Side-chain substitutions in a nanobody against a halobacterial output domain

The target came from a Halobacterial output domain-containing protein of the Natrialbaceae: MNERTTTNSPGCGFGQRVQYDRDDNEPPSIAVATALATYHGEDVTDSSVRLYDHIDPEALDSLFVHTYQGGTRSNGTVIFDVGEVTVTVRPETVEVAE

The starting binder was a nanobody, numbered here sequentially rather than by an antibody scheme: QVQLVESGGALVQPGGSLRLSCAASGFTFSYSIMSWYRQAPGKEREWVAAILVASGIISYEDSVKGRFTISRDDARNTVYLQMNSLKPEDTAVYYCARREVLRQDEFRYWGQGTQVTVSS

Folding the sequences together gives this model.
Amino acid sequence: MNERTTTNSPGCGFGQRVQYDRDDNEPPSIAVATALATYHGEDVTDSSVRLYDHIDPEALDSLFVHTYQGGTRSNGTVIFDVGEVTVTVRPETVEVAE
Amino acid sequence: QVQLVESGGALVQPGGSLRLSCAASGFTFSYSIMSWYRQAPGKEREWVAAILVASGIISYEDSVKGRFTISRDDARNTVYLQMNSLKPEDTAVYYCARREVLRQDEFRYWGQGTQVTVSS
């Protein structure tokens, strides 16, 4: 059973916003794909997400890695566009909004 | 280099249970959507269940909800399909499939299939 919950505002188009809380062991790139699927009203297992067209997912993941040797996450923020939406990646969350 | 090997198919009586396994190699398991499909004689292949390995998000086709459970073992790179309350209509070749979650146009890889027969 999926325990992660996302909040999706009613209404399509402009003003829709998704905030996705990321577990420490989930790669940020996967969280982004899930948030984008949610924004588009899709199940991530059947989503048309094409993240590789917009960023390097491995590079994104490396910026937020919680290393197995007790390393620390980046405290930074990554912002990029996917079509008409803006994706904001923070250490613990992903936000998708117009 | 991608390999998917299904196992565990058998002949079982109606109401019985069976667990299928899909051993995977040749790709990053955590970035995968792993799926089970099935194809009954004379029918088109149909989707049964899927799991996004990294987060554990699961989806099921309506006719199997409550009877089938998909799961994975990350240490063994293996996906399972636990099938309970089996019906003759579940008779099919079951296929494991893999797609990378981050690529829309990634080719979906298939295993060879394992036969499940539910016979009264």

The site combined helical target residues, including S29, I30, L51, Y52, P57 and D61, with a loop running from D43 to R50. The nanobody met it with all three of its binding loops, or CDRs. CDR1 and CDR2 lay around target I30, V44 and T45, while CDR3 reached in among the helices and ran alongside target S48 and R50. The structures and binding effects described here, however plausible, were only predicted and never measured. In each trial, a nanobody variant was made from the current lead, the best design up to that point, and ranked against it.

Trial 1 combined A54S in CDR2 with V101Y in CDR3, and predicted binding was essentially unchanged. Where the valine had only grazed the target, the tyrosine rested against target I30, A33 and V44 and hydrogen-bonded to the V44 backbone. Binder S59 also gained contacts, but position 54 loosened from target I30 and binder L52 lost its packing with target V44. Gains and losses may have cancelled, and neither substitution was kept.

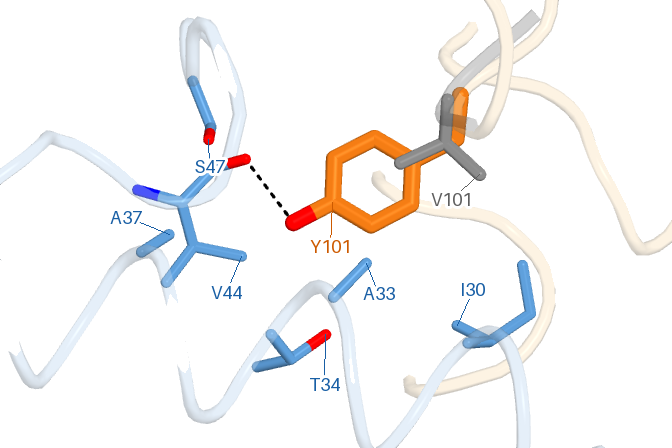
V101Y near target I30, A33 and V44, with the old side chain in gray, the new one in orange and target residues in blue. In every panel, a dashed line is a polar contact in that particular model; a bond that most other predictions lack is treated as absent in the text.

Trial 2 paired S55Q in CDR2 with L102Y in CDR3, and the modelled interface deteriorated sharply. The serine had touched target E26. The leucine had nestled among target S29, I30 and P57, its backbone hydrogen-bonded to that of target L51. The variant could not be placed reliably on the target. A tyrosine hydroxyl might be costly to bury in that largely nonpolar pocket, but the two substitutions were not separated.

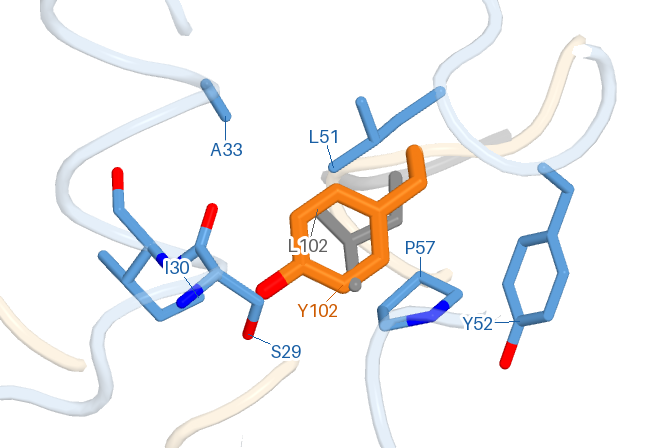
L102Y among target S29, I30, A33, L51, Y52 and P57.

In trial 3, Y31V in CDR1 greatly reduced predicted binding. The tyrosine had lain against target P27 and I30 and formed a hydrogen bond with target D61. No dependable structure emerged for the variant, but valine is short and has no polar tip, so it probably could not reproduce that mix of packing and hydrogen bonding.

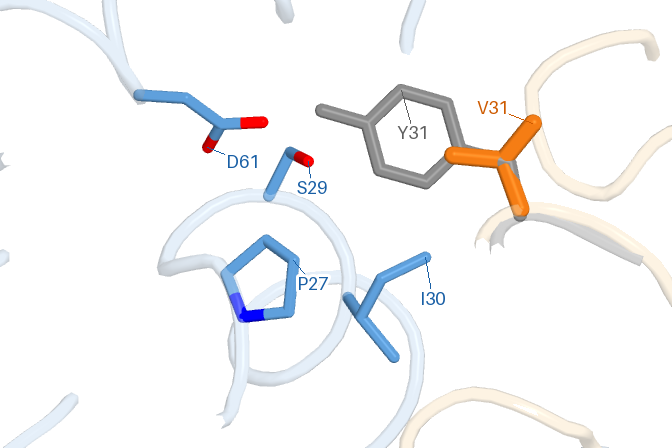
Y31V laid onto the current lead's pose, beside target P27, I30 and D61.

Trial 4 tested S55Q again, now with Q104P in CDR3, and predicted binding was strongly reduced. Binder Q104 had contacted target S48 and R50, with a hydrogen bond to the latter. Proline cannot make that side-chain bond and also constrains the backbone, which may explain the variant's uncertain placement. However, S55Q, next to target E26, was shared with trial 2 and could have contributed to both losses.

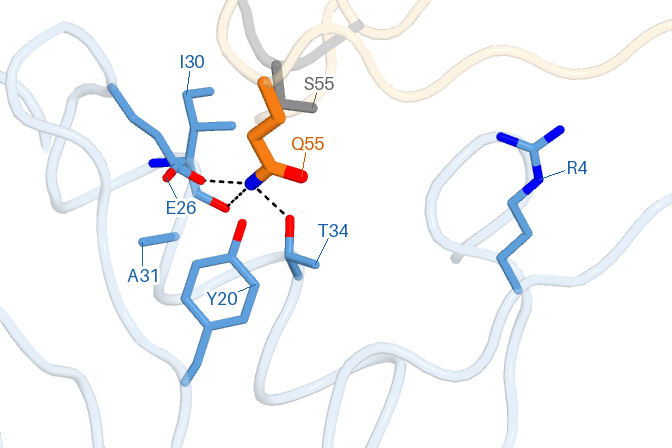
S55Q with target E26, I30, A31 and T34.

Trial 5 made the single substitution L102V, and the modelled interface deteriorated severely. Although both residues are hydrophobic, valine is shorter and branches right next to the backbone. It may have fitted poorly among target S29, I30 and P57, or disturbed the backbone bond to target L51. The model was too uncertain to distinguish these possibilities.

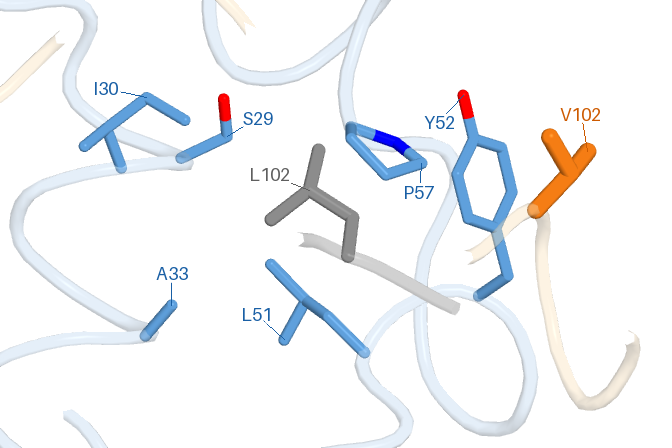
L102V superimposed on the current lead's pose, with target S29, I30, L51 and P57.

With I57L in CDR2, trial 6 reduced predicted binding. The isoleucine had leaned against target V44, and the variant gave no trustworthy contacts to compare. Leucine has the same atoms with the branch in a different place, so shape, beyond hydrophobicity alone, seemed to matter here.

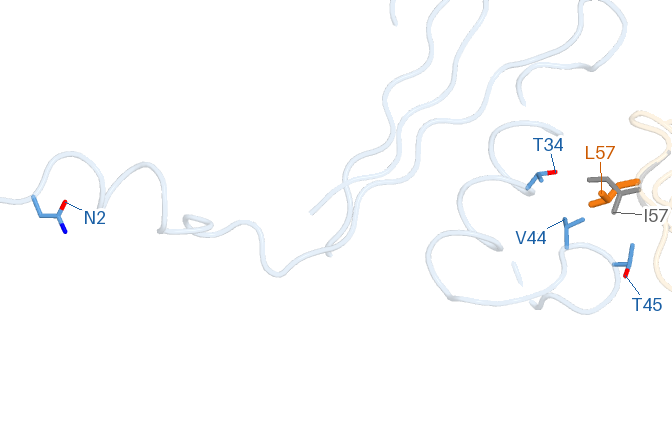
I57L near target T34, V44 and T45.

Trial 7 introduced R99G in CDR3, and predicted binding was much reduced. The arginine had donated a hydrogen bond to the backbone of target T45. Glycine removes the side chain and makes a loop more flexible, and either effect could have left the variant without a well-defined position. The starting design remained the current lead.

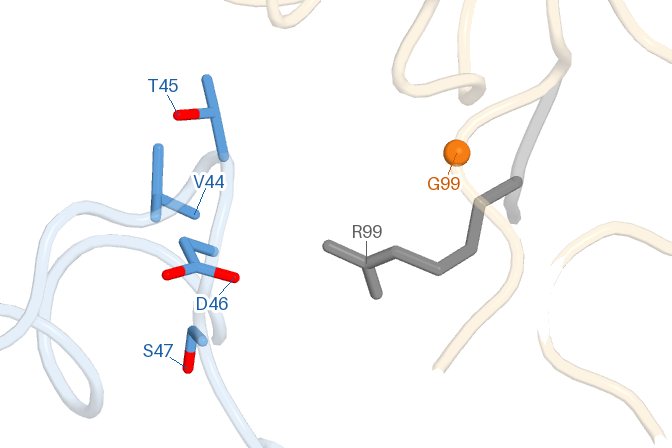
R99G laid onto the current lead's pose, by target V44, T45, D46 and S47.

Trial 8 introduced R103H in CDR3, and the modelled interface improved. The arginine had rested on target Y52, whereas the histidine lay along target S48 and R50 and hydrogen-bonded to the backbone of target S47. Its neighbours adjusted too: binder Q104 gave up packing with target R50 to touch and hydrogen-bond with target Y52, and binder E106 formed a salt bridge with target R50. A compact, mostly neutral ring plausibly suited the surroundings of that positive charge better than another arginine. This variant became the current lead.

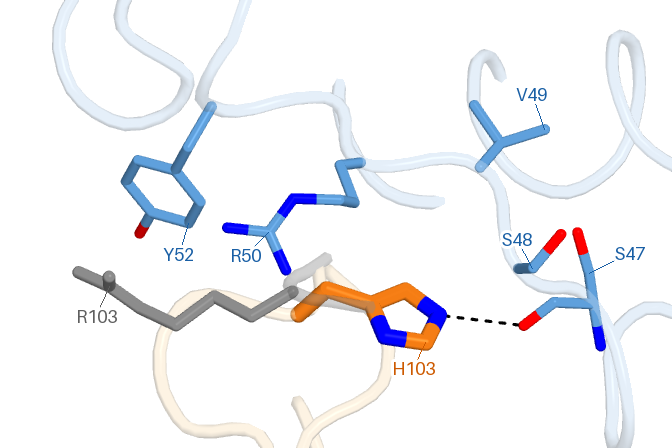
R103H alongside target S47, S48, R50 and Y52.

In trial 9, S59G in CDR2 caused a large reduction in predicted binding. In the current lead, the serine had hydrogen-bonded to target D43 and T45. The variant's placement was unreliable, but the loss suggested that this small hydroxyl helped to secure CDR2 against the target loop.

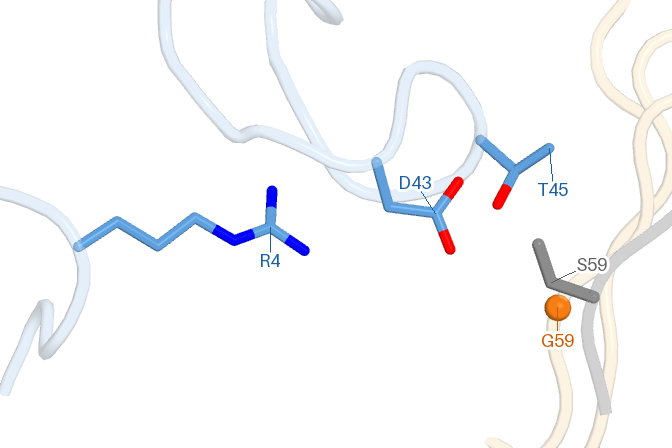
S59G next to target D43 and T45.

Trial 10 combined H103P and Q104P, and the modelled interface deteriorated badly, leaving no credible arrangement of the complex. The replaced residues had formed hydrogen bonds with the target's S47 backbone and Y52, respectively. Consecutive prolines probably removed those bonds and distorted CDR3, although the share due to each was unknown.

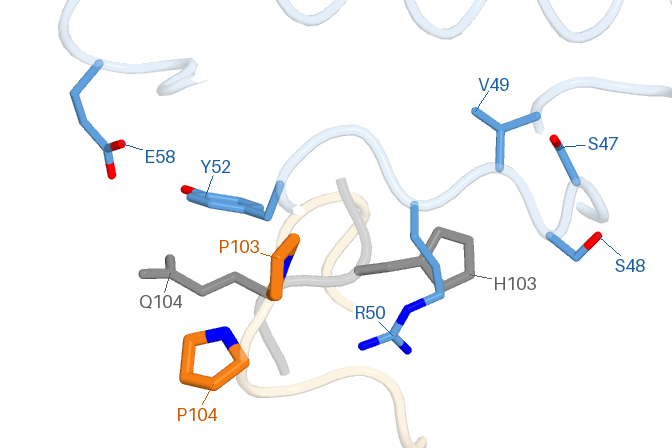
H103P and Q104P superimposed on the current lead's pose, with target S47, S48, R50 and Y52.

Trial 11 combined S30T in CDR1 with L102F, and predicted binding was improved. The phenylalanine kept the leucine's contacts with target S29, I30, Y52 and P57 and extended them to target A33 and L51. It also restored the backbone bond to L51, which the current lead had lacked. Binder T30 only brushed target I30, while binder Y31 shifted its packing from target P27 to E58. Fuller occupation of the nonpolar pocket was a likely explanation, but neither substitution was tested alone. Both were carried forward.

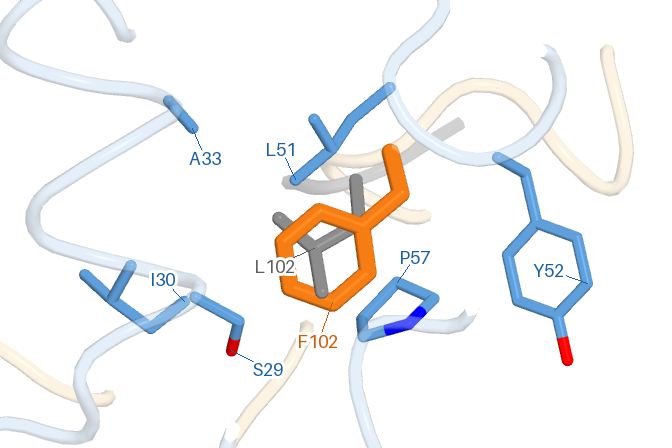
L102F among target S29, I30, A33, L51, Y52 and P57.

When trial 12 paired S59R with F102G, predicted binding was reduced. The arginine traded a hydrogen bond with target T45 for a salt bridge with target D43. The glycine kept the backbone bond to target L51 but lost all of the ring's packing. Binder A54, E100 and V101 picked up contacts, yet binder I57 parted from target V44, and binder H103 from target S47 and S48. The gains apparently did not cover the losses. The drop was milder than with L102V, though in a different background, so size at position 102 could not alone explain the outcomes.

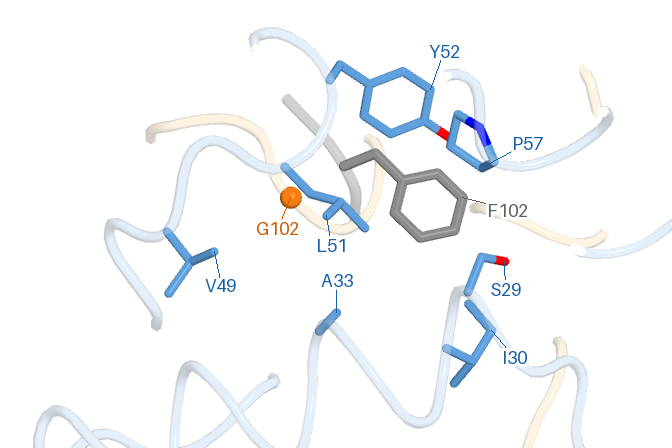
F102G with target S29, I30, A33, L51 and P57.

Trial 13 made the substitution H103Y, which improved the modelled interface. Like the histidine, the tyrosine lay along target S48, V49 and R50 and hydrogen-bonded to the backbone of target S47. Elsewhere, binder F102 gained a backbone-to-backbone bond with target Y52, and binder R99 lost its bond to target T45. The larger ring may have seated CDR3 more favorably, but its own contacts did not explain the gain. The variant became the current lead.

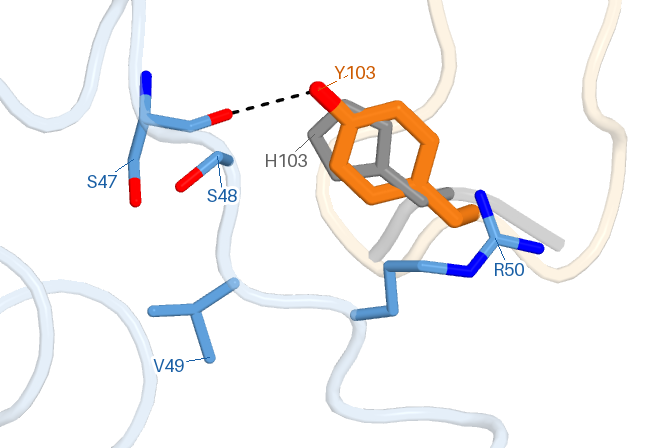
H103Y alongside target S47, S48, V49 and R50.

Trial 14 brought together I33M in CDR1 and E106D in CDR3, and predicted binding was sharply reduced. The isoleucine had sat against target T45, and the glutamate had formed the salt bridge with target R50. Aspartate keeps the charge with less reach, while methionine replaces a compact branched group with a longer, flexible one. Either could have been responsible, and the complex was too poorly defined to say which.

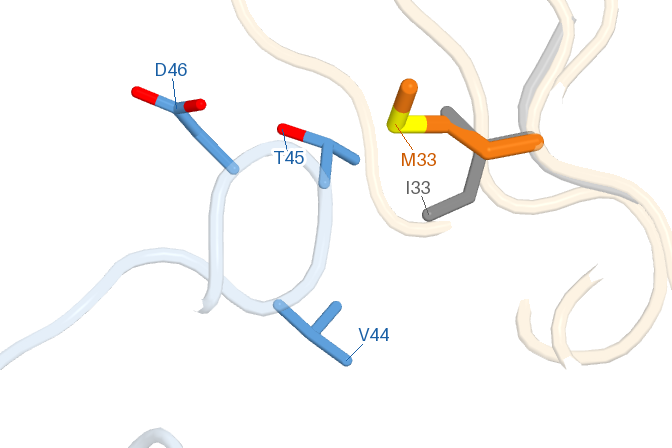
I33M laid onto the current lead's pose, near target V44, T45 and D46.

In trial 15, R99E made the modelled interface deteriorate greatly. The arginine by then had only glancing contact with target V44, T45 and S47, and the variant had no reliable placement, so contacts did not account for the loss. Glutamate might have been repelled by the nearby target D46. Since glycine had also fared poorly, the arginine may have supplied useful positive charge or supported the shape of CDR3.

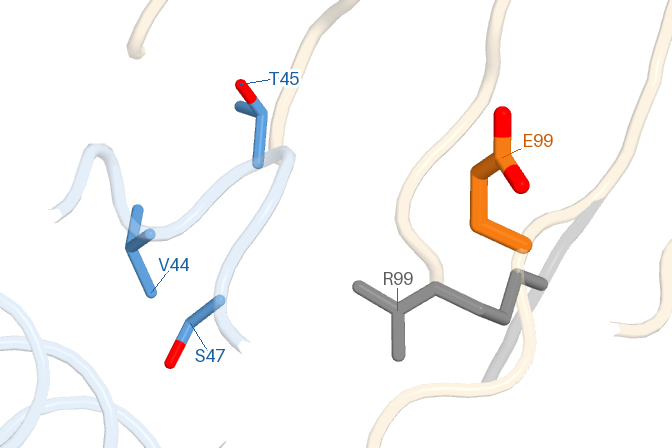
R99E superimposed on the current lead's pose, with target V44, T45 and S47.

Trial 16 altered CDR1 with Y31A and I33L, and predicted binding was heavily reduced. The tyrosine had contacted target I30 and E58 and hydrogen-bonded to target D61, while the isoleucine had touched target T45. The variant's contacts could not be established. Losing the tyrosine was a plausible cause, given the result for Y31V, but I33L could also have contributed.

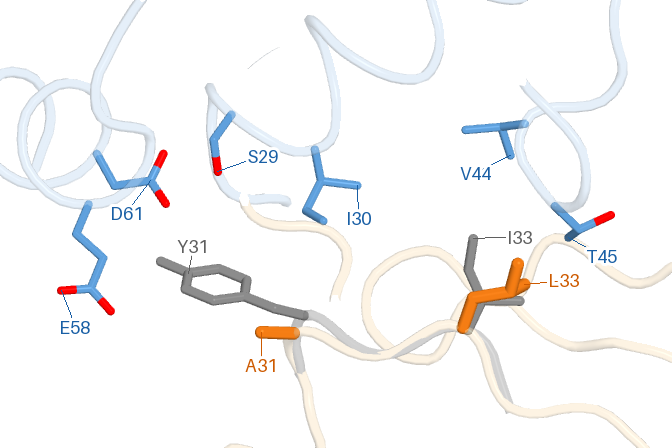
Y31A and I33L laid onto the current lead's pose, with target I30, T45, E58 and D61.

Trial 17 introduced S55W and F102W, and the modelled interface deteriorated steeply. The serine had only skimmed target E26 and I30, whereas the phenylalanine had been surrounded by target S29, I30, A33, L51 and P57. Tryptophan may have been too bulky at either position, although no convincing structure was available to show it. Neither substitution was kept.

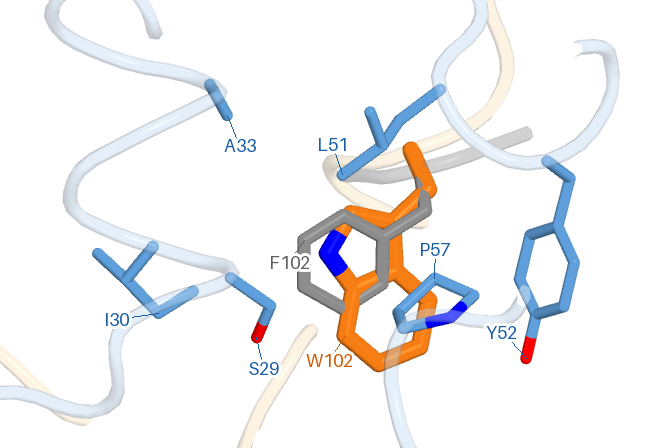
F102W among target S29, I30, A33, L51, Y52 and P57.

The best design of the series came from trial 13 and differed from the start by S30T, L102F and R103Y. Its predicted binding was greatly improved over that of the starting nanobody, and its interface was modelled with moderate confidence.

Its sequence was: QVQLVESGGALVQPGGSLRLSCAASGFTFTYSIMSWYRQAPGKEREWVAAILVASGIISYEDSVKGRFTISRDDARNTVYLQMNSLKPEDTAVYYCARREVFYQDEFRYWGQGTQVTVSS

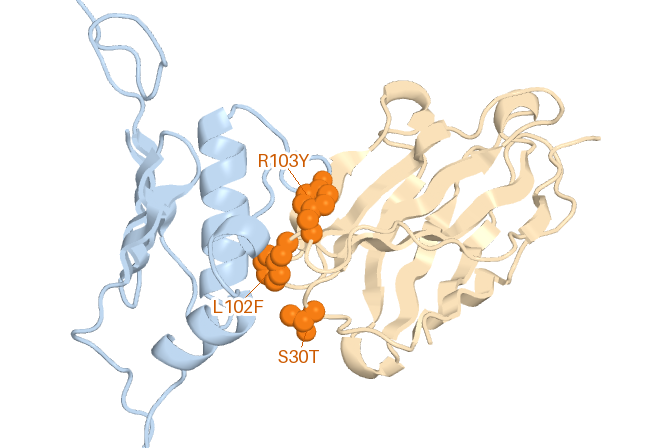
The whole final complex, with the target in pale blue, the binder in pale orange and the side chains changed by S30T, L102F and R103Y as orange spheres.

Against this target, the predictions favored a CDR3 that combined nonpolar packing with hydrogen bonds to the target's backbone. The preferred design had phenylalanine at binder position 102, in the pocket formed by target S29, I30, A33, L51 and P57, with its backbone paired to target L51 and Y52. At binder position 103, a ring able to hydrogen-bond suited the target loop from S47 to R50, with tyrosine ahead of histidine and histidine ahead of arginine. Binder Q104 against target Y52 and binder E106 opposite target R50 completed this surface, though neither was varied alone.

Elsewhere on the binder, the predictions favored a long aromatic side chain with a hydroxyl at position 31 to reach target D61, isoleucine at 57 against target V44, serine at 59 to bond with target T45, and arginine at 99 despite its sparse contacts. They argued against trimming those side chains, reversing the charge at 99, or assuming that swaps such as I57L and L102V were harmless. Evidence from paired substitutions, which was less decisive, also favored keeping binder I33 and S55 and avoiding proline at 103 and 104, aspartate at 106, and glycine, tyrosine or tryptophan at 102.